Target, a viral tail protein: MAALDLVAEYVPFLRQLKDSGVKRVEFSGAGATLTEIAAAGASGTRIIITGGRMSANGADVVDIVSGASTVKDTLYFAGADTVSLPAGLEMTLDEAMSFDKTGAAVVIRGWVDYVTITDGQPLGIIGLAGRM
Starting binder, an antibody Fv given as its heavy-chain and light-chain variable domains: VH: EVQLQQSGPELVQPGASVKISCKTSGYTFINYYTHWVKQSHGKSLEWIGGIYPEDGDTSYKQSFKDKATLTVDKSSSTAYMELNSLTSEDSAVYYCATQNLEYWGQGTLVTVSA VL: DILLTQSPAILSVSPGERVSFSCRASQSVRYALHWFQQRINGSPRLLIEYISTLQSGIPSRFSGSGSGTDFTLTINSVESEDIADYYCQQGRQFPLTFGSGTKLEIK

Computed backbone of the complex, before any changes:
Amino acid sequence: MAALDLVAEYVPFLRQLKDSGVKRVEFSGAGATLTEIAAAGASGTRIIITGGRMSANGADVVDIVSGASTVKDTLYFAGADTVSLPAGLEMTLDEAMSFDKTGAAVVIRGWVDYVTITDGQPLGIIGLAGRM
Amino acid sequence: EVQLQQSGPELVQPGASVKISCKTSGYTFINYYTHWVKQSHGKSLEWIGGIYPEDGDTSYKQSFKDKATLTVDKSSSTAYMELNSLTSEDSAVYYCATQNLEYWGQGTLVTVSA
Amino acid sequence: DILLTQSPAILSVSPGERVSFSCRASQSVRYALHWFQQRINGSPRLLIEYISTLQSGIPSRFSGSGSGTDFTLTINSVESEDIADYYCQQGRQFPLTFGSGTKLEIK
Repeated sequence: MAALDLVAEYVPFLRQLKDSGVKRVEFSGAGATLTEIAAAGASGTRIIITGGRMSANGADVVDIVSGASTVKDTLYFAGADTVSLPAGLEMTLDEAMSFDKTGAAVVIRGWVDYVTITDGQPLGIIGLAGRM
Repeated sequence: EVQLQQSGPELVQPGASVKISCKTSGYTFINYYTHWVKQSHGKSLEWIGGIYPEDGDTSYKQSFKDKATLTVDKSSSTAYMELNSLTSEDSAVYYCATQNLEYWGQGTLVTVSA
Repeated sequence: DILLTQSPAILSVSPGERVSFSCRASQSVRYALHWFQQRINGSPRLLIEYISTLQSGIPSRFSGSGSGTDFTLTINSVESEDIADYYCQQGRQFPLTFGSGTKLEIK
């Protein structure tokens, strides 16, 4: 097996990881007040939001939560509105990302884009993507 | 400006069914939950359930899942609650209310008599 | 289900007095604690949304406070028109639940 054949296998795999690094989750509903959006990745990783939008059909307070209870940001809806999600926001190491909307009857909709990175990965790559 | 107008009082026999209407105006009915609340004489308020008219999604208090059925008519901006297999314990005033419970109907008295 | 415990069941005060209504939740409701007034033969009326947000048309003598599981509705100077039943209500989880109520009487 020539060395060129090994490189051909590696390059598609590396491109696949690079190109598919950003994940999107769509969400819609009411009822559940703590909704896991993304499970924790492999040990030693963290989730970083790269973009997204959330609409609420009424006044509510929505926390972006890492793990069980660590609030990373809070979105305030004075009434029906649509807001952008905080690009560059990091979850805690080894923790899932959740949205915790306060009112059970308030309907939220939207999508979030995120990446999962190994702790110690240069933030320049993530920060550059978030600024784009 | 927001109004919820409920159907009138009902006097019914045990075992019968009743369907209460809640006609809404002054807001975009399909974009918000409508809630139903029971109040027995001299007692507190008890949430029965809610319905989201856009997709018909419903949530019920467990004790009412076999008792109440919530529906909507989007074209007339009207919510309905049907109560089945009525007993004297179902005698109460029933309210509909908006998603944030800011606006309420006038209440519908249901009396189940022997 | 989240149980809301209101105390006392009856408050009897003179006009002009400050009065407080207590509501305790069996688990955290975060900000989703609301207060209602119901006069005899009337529908419930929303007074305060999200712990402390006074609704349009509600007199400024009404206020709300608290966090998590312990909440208070306060009337700074009670007036005769305030004779009513008062309920707390949680919107945190389905099923939505109400407290058992506190009756306000004016001497």

Residues are numbered sequentially along each chain shown, so antibody numbers may differ from standard schemes. No binding has been measured here: the structures and the effects of every mutation are all computed predictions.

The modelled site on the target combines strands and loops. Acidic D60, D63 and D100 lie on strands, as does basic R109. Around them run loops of small or apolar residues, among them G31, A59, A104, A105 and V107, with polar N57 nearby.

In the starting design, heavy-chain Y33 packs against target A30, A105 and V107, Y52 against V107, and Y32 against N57. The N31 backbone hydrogen-bonds to N57, E54 forms a salt bridge with R109, and Q99 hydrogen-bonds to N57 while packing on A105. On the light chain, R30 forms salt bridges with D63 and D100, and R92 with D100. Y31 packs on V61, Y50 on A59, and F94 on G31, A104 and A105, while G91 pairs backbone to backbone with A104. Each mutant below is built on the best design so far and compared with it.

The first mutant combines heavy-chain Y33D in CDR-H1 with light-chain Y50V in CDR-L2 and G91L in CDR-L3. It is expected to be a much weaker binder, so the starting design stays in place. Y33 had packed on target A30, A105 and V107, Y50 had packed on A59 and hydrogen-bonded to its backbone, and G91 had paired with A104. The model offers no trustworthy placement for the replacements. Aspartate's charge probably suits the apolar surroundings of position 33 poorly, but the three mutations cannot be separated.

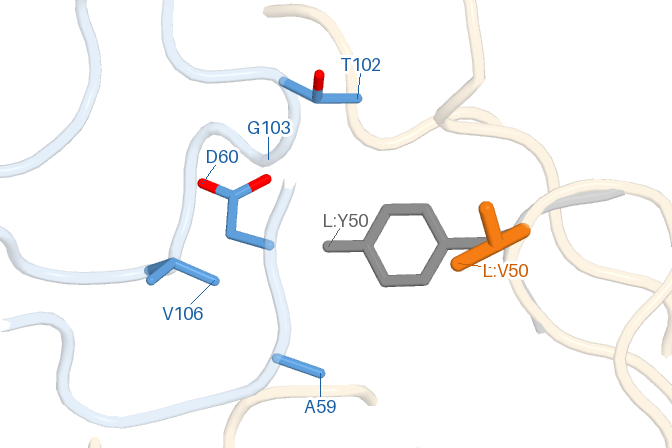
Light-chain Y50V is laid onto the earlier design's pose near target A59, D60, T102, G103 and V106, with the old side chain gray, the new one orange and the target blue. Only one of the repeated predictions is pictured each time, with dashes for its possible hydrogen bonds; some don't hold up in repeat predictions, and the text doesn't count them.

Next come heavy-chain Q99L and E102A, both in CDR-H3, with light-chain Q93K in CDR-L3. This mutant comes out behind in the prediction and is set aside. Q99 had hydrogen-bonded to target N57 and packed on A105; L99 holds neither contact steadily. Leucine cannot hydrogen-bond through its side chain, a likely part of the loss. E102 had no steady contact to lose, and position 93 only grazes A104 either way. Heavy-chain Y32 gains a hydrogen bond to the N57 backbone, but Y33 loses its packing on A30 and V107.

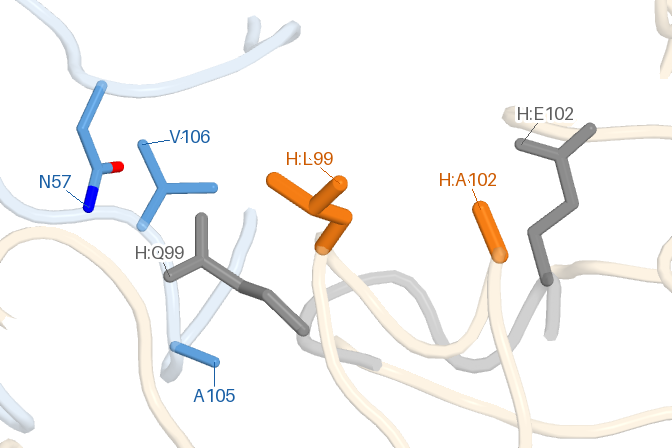
Heavy-chain Q99L and E102A are shown near target N57, A105 and V106.

Heavy-chain Y32I and Y33N now join light-chain R30Q in CDR-L1 and G91A. The calculation disfavors the combination, and the starting design remains the best. I32 still packs on target N57, N33 hydrogen-bonds to the A105 backbone, and A91 keeps the backbone pairing with A104. The clearest loss is at light-chain 30, where arginine's salt bridges with D63 and D100 give way to glutamine's slight contacts with D100 and T102. Losing the positive charge beside two acids may explain the result, despite new hydrogen bonds from heavy-chain Q99 to the A105 backbone and N100 to the A59 backbone.

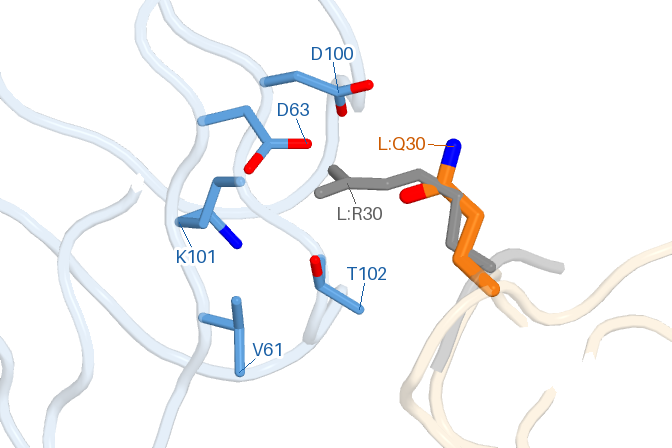
Light-chain R30Q is shown near target V61, D63, D100, K101 and T102.

The following mutant carries heavy-chain Y32Q with light-chain R30K, G91S and Q93G. It is expected to be a stronger binder than the starting design and becomes the best design so far. K30 keeps the salt bridges with target D63 and D100, presumably because lysine is also positively charged. S91 preserves the backbone pairing with A104, and G93 touches A104 as lightly as Q93 did. Q32 makes less contact with N57 than tyrosine, and heavy-chain Y33 no longer packs on V107. In return, N100 hydrogen-bonds to the A59 backbone and light-chain Y31 to D63. No single mutation can claim the gain.

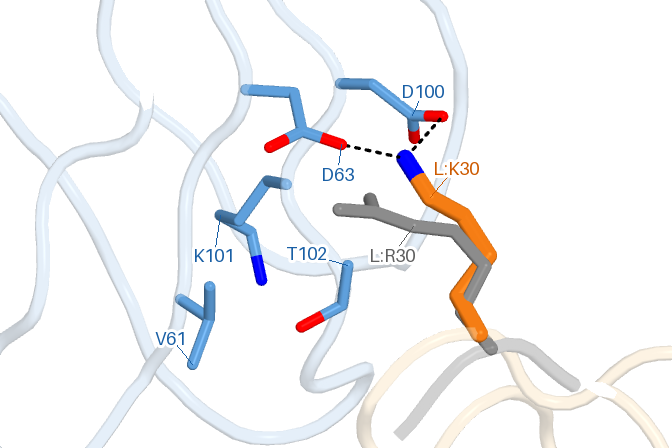
Light-chain R30K is shown near target V61, D63, D100, K101 and T102.

On that new background, heavy-chain N31E, Y33F and H35K, all in CDR-H1, are combined with light-chain R92K. The mutant is predicted to diminish binding severely, and is not kept. Before the change, the N31 backbone hydrogen-bonded to target N57, Y33 packed on A105, and H35 lightly touched A105. R92 formed a salt bridge with D100 and hydrogen-bonded to the K101 backbone. None of the four new residues has a reliable modelled position. K92 retains a positive charge, so charge loss there cannot be the explanation; the contacts do not show which mutation matters most.

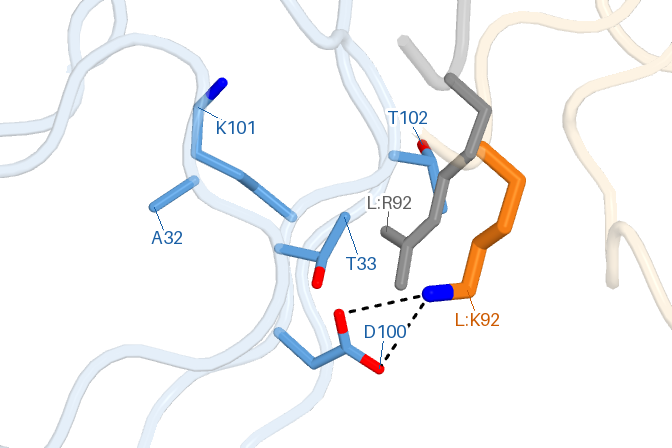
Light-chain R92K is shown near target A32, T33, D100, K101 and T102.

Light-chain Y31Q and A32G in CDR-L1 are now paired with Y50L in CDR-L2. This mutant comes out ahead in the prediction and becomes the best design so far. The contact list alone would not suggest it. Q31 keeps packing on target V61 but loses tyrosine's contacts with D63 and T102, while position 32 only skims T102 in either form. L50 still packs on A59 and D60, yet gives up tyrosine's hydrogen bonds to D60 and the A59 backbone. Heavy-chain N100 also loses its hydrogen bond to the A59 backbone. The contacts leave the gain unexplained.

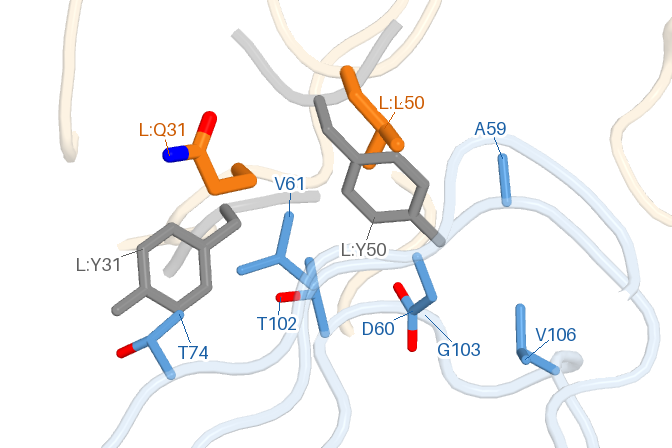
Light-chain Y50L and Y31Q are shown near target A59, D60, V61, T74, T102, G103 and V106.

Two light-chain mutations follow, K30R and S91G. The calculation finds no clear change, so the best design so far stands. R30 holds the salt bridges with target D63 and D100 and adds hydrogen bonds to T102 and to the backbones of D100 and K101. G91 maintains the backbone pairing with A104. Arginine and lysine carry the same charge, which probably explains why they are close to interchangeable here; the longer list of contacts brings no predicted gain.

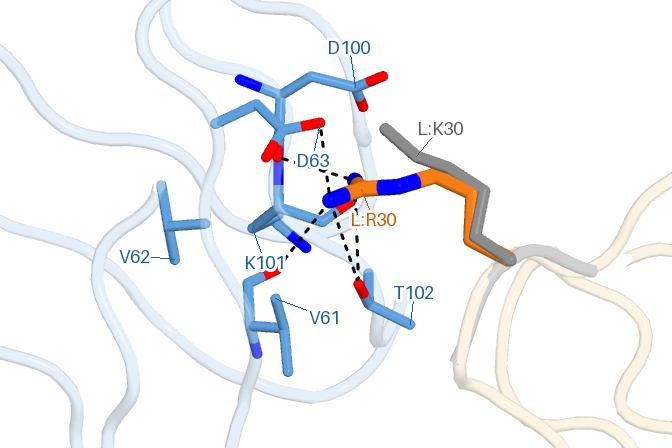
Light-chain K30R is shown near target V61, V62, D63, D100, K101 and T102.

Another mutant joins heavy-chain Y33F to light-chain K30R, R92F and G93Y. A large loss is predicted, and the mutant is dropped. R92 had formed a salt bridge with target D100, hydrogen-bonded to the K101 backbone and packed on T33. Y33 had packed on A105, and G93 had lightly touched A104. No dependable pose emerges for the new residues. Phenylalanine cannot replace the charge that R92 offered D100, a plausible contributor. K30R made little difference in the previous mutant, but Y33F and G93Y remain possible causes too.

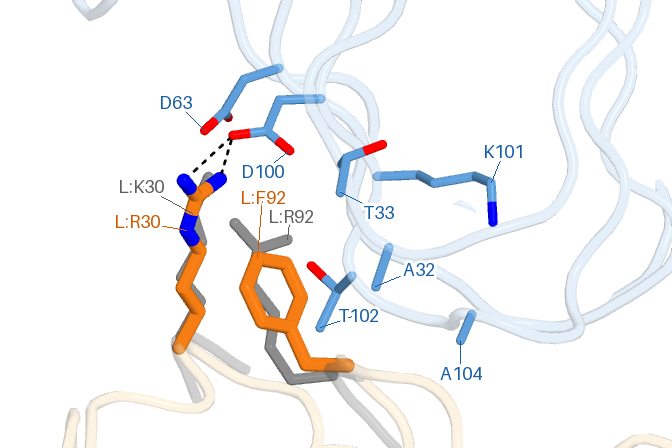
Light-chain R92F and K30R are shown near target A32, T33, D63, D100, K101, T102 and A104.

In CDR-H2, heavy-chain Y52D and E54W are tested alongside light-chain S91I. The mutant is expected to be a weaker binder, leaving the best design so far unchanged. Y52 had packed on target V107, which D52 hardly meets. E54 had formed a salt bridge with R109, while W54 finds no steady partner. I91 keeps the backbone pairing with A104 and even packs on G103. The likeliest reason for the loss is that tryptophan has no negative charge to offer R109, though Y52D may contribute.

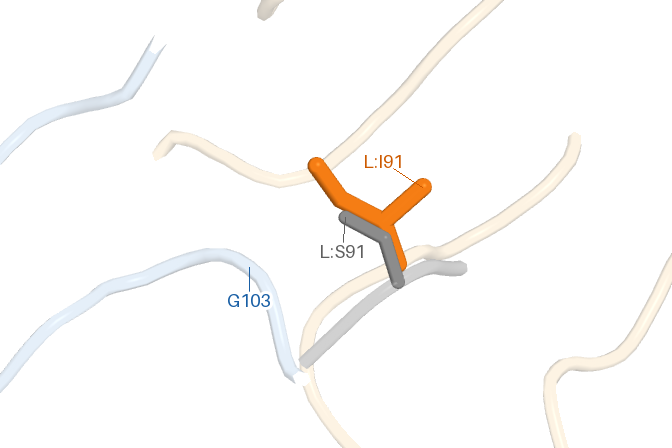
Light-chain S91I is shown near target G103.

Heavy-chain N100S in CDR-H3 and light-chain G93S in CDR-L3 make up the next mutant. Predicted binding stays about level, and neither mutation is carried forward. N100 had made only slight contacts with target G58, A59 and V106, and S100 makes none that last. S93, like G93, merely brushes A104. With so little contact at stake, small polar replacements probably cost little.

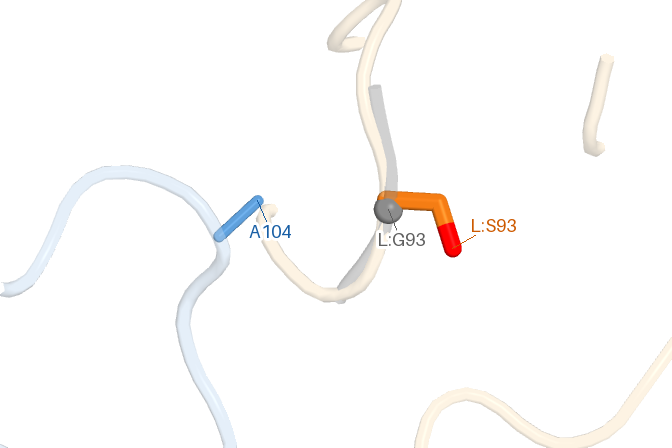
Light-chain G93S is shown near target A104.

Light-chain K30Y and L50V are now combined. The calculation strongly disfavors this mutant, and it is discarded. K30 had formed salt bridges with target D63 and D100, and L50 had packed on A59 and D60. Neither replacement settles into a credible position. Tyrosine lacks lysine's positive charge, so the two acids probably lose their partner, but the effect of L50V cannot be told apart.

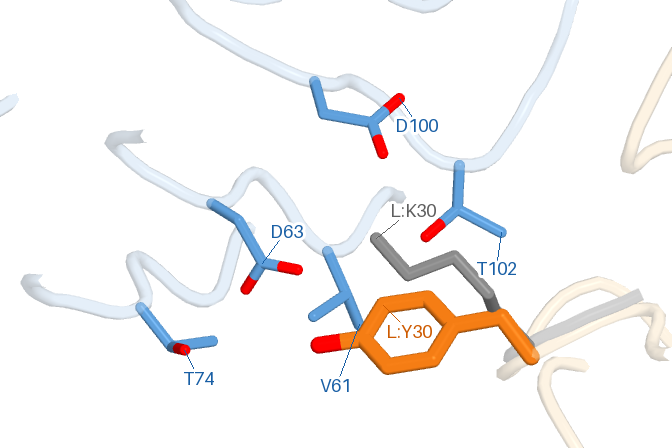
Light-chain K30Y is laid onto the earlier design's pose near target V61, D63, T74, D100 and T102.

A more aromatic set follows: heavy-chain Y52F with light-chain L50F and R92Y. A loss is predicted, so the best design so far holds. F52 still packs on target V107, and F50 extends its packing from A59 and D60 to V61 and T102. Y92 packs on T33, D100 and T102 and hydrogen-bonds to D100, but arginine's salt bridge is gone. Contact is broader, yet predicted binding is weaker; replacing a charged pairing with a neutral one may be why.

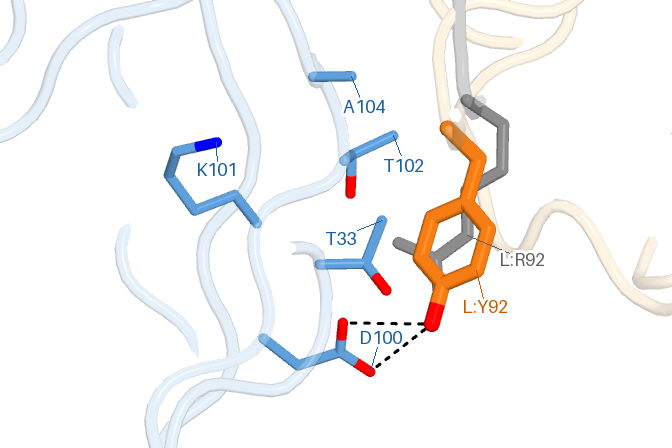
Light-chain R92Y is shown near target T33, D100, K101, T102 and A104.

Heavy-chain N100F is next paired with light-chain F94T. The mutant is predicted to be a far weaker binder and goes no further. F94 had packed on target G31, A104 and A105, while N100 had only skimmed G58, A59 and V106. The model gives no firm position for either new residue. Threonine is smaller and more polar than phenylalanine, so it probably covers the glycine and alanines less well, though the bulk of F100 could also be at fault.

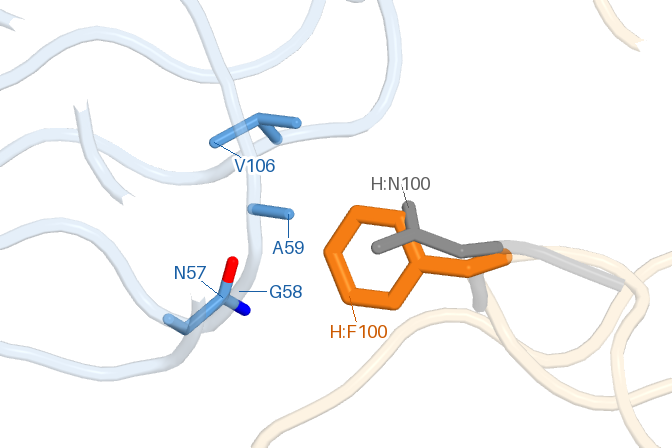
Heavy-chain N100F is shown near target N57, G58, A59 and V106.

Heavy-chain Y52L, light-chain R92Q and light-chain F94L come together in another mutant. It falls far behind in the prediction and is rejected. The residues replaced had packed on target V107, bridged to D100, and packed on G31, A104 and A105, respectively. Their successors have no pose worth interpreting. Glutamine is polar but uncharged, so the lost salt bridge is a reasonable suspect, without clearing the other two mutations.

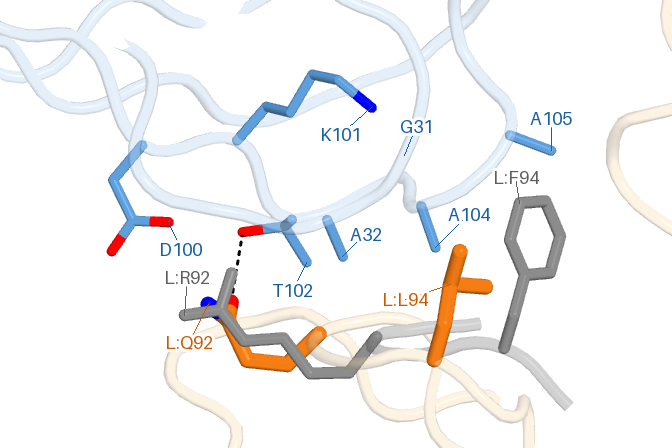
Light-chain R92Q and F94L are shown near target G31, A32, D100, K101, T102, A104 and A105.

Heavy-chain Q99M is then combined with light-chain L50N. Predicted binding drops sharply, and the best design so far is retained. M99 packs on target N57 and A105, but glutamine's hydrogen bond to N57 disappears. N50 loses leucine's packing on A59 and D60 without finding a steady replacement. Methionine lacks glutamine's hydrogen-bonding amide, which may account for part of the loss; the share due to L50N is unknown.

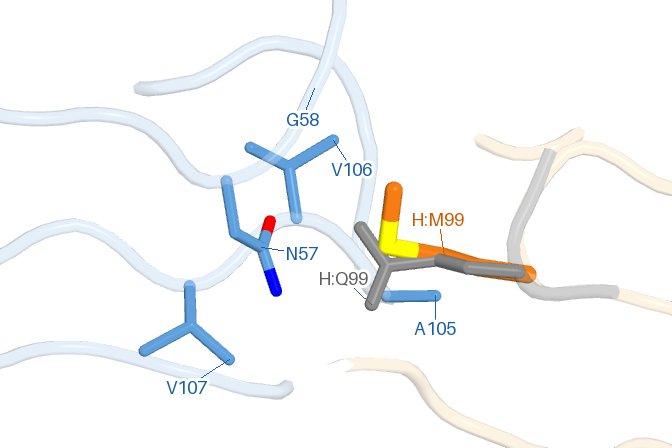
Heavy-chain Q99M is shown near target N57, G58, A105, V106 and V107.

Heavy-chain Y33P and E54F form the following mutant. It is expected to be a weaker binder and is not adopted. P33 makes only slight contact with target N57 and A105, where tyrosine had packed on A105. F54 scarcely meets R109, and the salt bridge is lost. Heavy-chain N100 gains a hydrogen bond to the A59 backbone, but Q99 stops packing on A105. The absence of a negative charge opposite R109 is a likely factor, though Y33P is not ruled out.

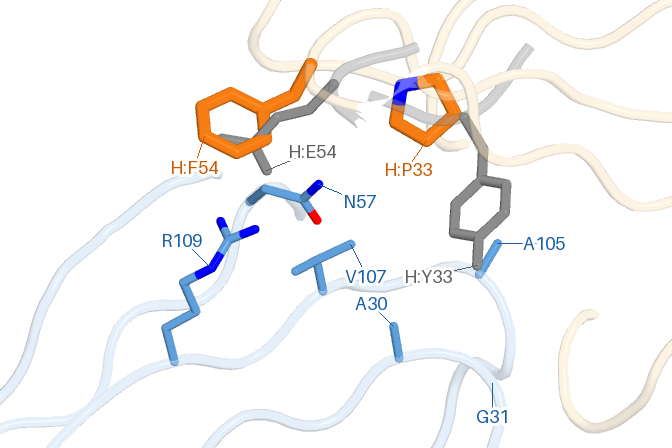
Heavy-chain Y33P and E54F are shown near target A30, G31, N57, A105, V107 and R109.

Heavy-chain Q32S and Y33N, neighbors in CDR-H1, are mutated together. The pair is predicted to boost binding, and this mutant becomes the best design so far. S32 touches target N57 as lightly as Q32 did. N33 exchanges tyrosine's packing on A105 for a hydrogen bond to the A105 backbone, a bond its polar amide can plausibly make. Q99 now packs on N57 and hydrogen-bonds to the A105 backbone instead of packing on A105, and N100 hydrogen-bonds to the A59 backbone. Y33N also appeared in an earlier losing combination, so its benefit may depend on its companions.

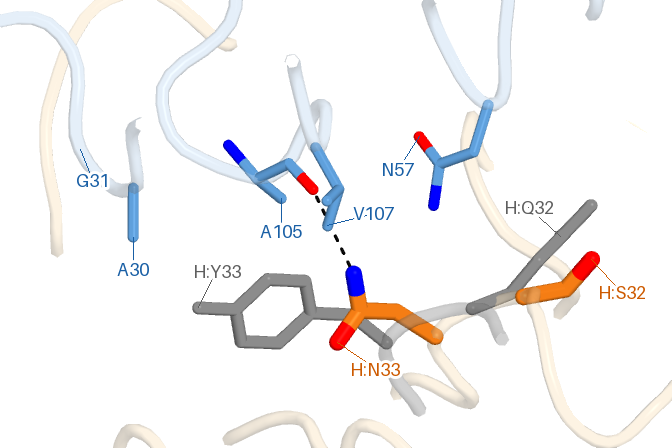
Heavy-chain Y33N and Q32S are shown near target A30, G31, N57, A105 and V107.

That mutant is the overall best, and it is predicted to be a far stronger binder than the starting design: VH: EVQLQQSGPELVQPGASVKISCKTSGYTFINSNTHWVKQSHGKSLEWIGGIYPEDGDTSYKQSFKDKATLTVDKSSSTAYMELNSLTSEDSAVYYCATQNLEYWGQGTLVTVSA VL: DILLTQSPAILSVSPGERVSFSCRASQSVKQGLHWFQQRINGSPRLLIELISTLQSGIPSRFSGSGSGTDFTLTINSVESEDIADYYCQQSRGFPLTFGSGTKLEIK

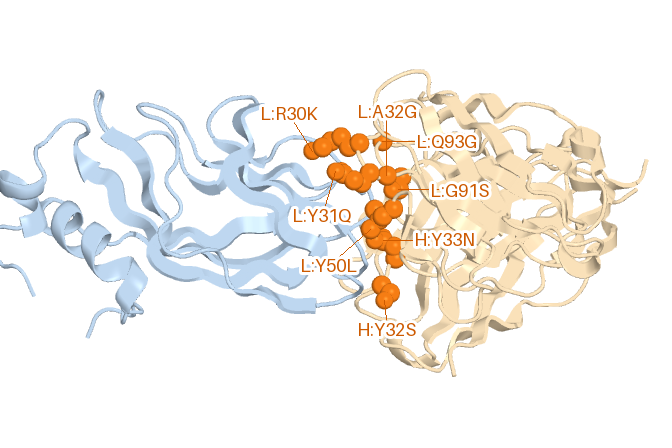
The whole final complex shows the target in pale blue and the binder in pale orange, with side chains that differ from the start as orange spheres.

What does this target want from a binder? The predictions favor a positive charge at light-chain 30, facing target D63 and D100: lysine and arginine both serve, while glutamine and tyrosine appear only in losing mutants. At light-chain 92, arginine is the safest choice. Lysine, phenylalanine, tyrosine and glutamine all accompany losses, so charge alone may not be enough, although other mutations were always present. Heavy-chain E54 is best kept negative opposite R109, since tryptophan and phenylalanine both coincide with losses.

Heavy-chain Q99 calls for a side chain that can hydrogen-bond; leucine and methionine fare poorly in their combinations. Position 33 accepts asparagine in the final design, but aspartate, phenylalanine and proline occur only in losses. At position 52, tyrosine packing on V107 is the choice to keep, as no replacement appears in a gain. Heavy-chain N31 is also worth keeping, and a bulky phenylalanine at position 100 is a risk, whereas serine there seems tolerable.

On the light chain, F94 suits the small residues G31, A104 and A105, and neither threonine nor leucine has a favorable result. Leucine is the preferred residue at position 50; valine, asparagine and phenylalanine all come with losses. Position 91 favors small residues such as glycine or serine, which keep the backbone pairing with A104. Most of these mutations were tested in groups, so the lessons are guides to what the calculation favors, not proof of what each residue does alone.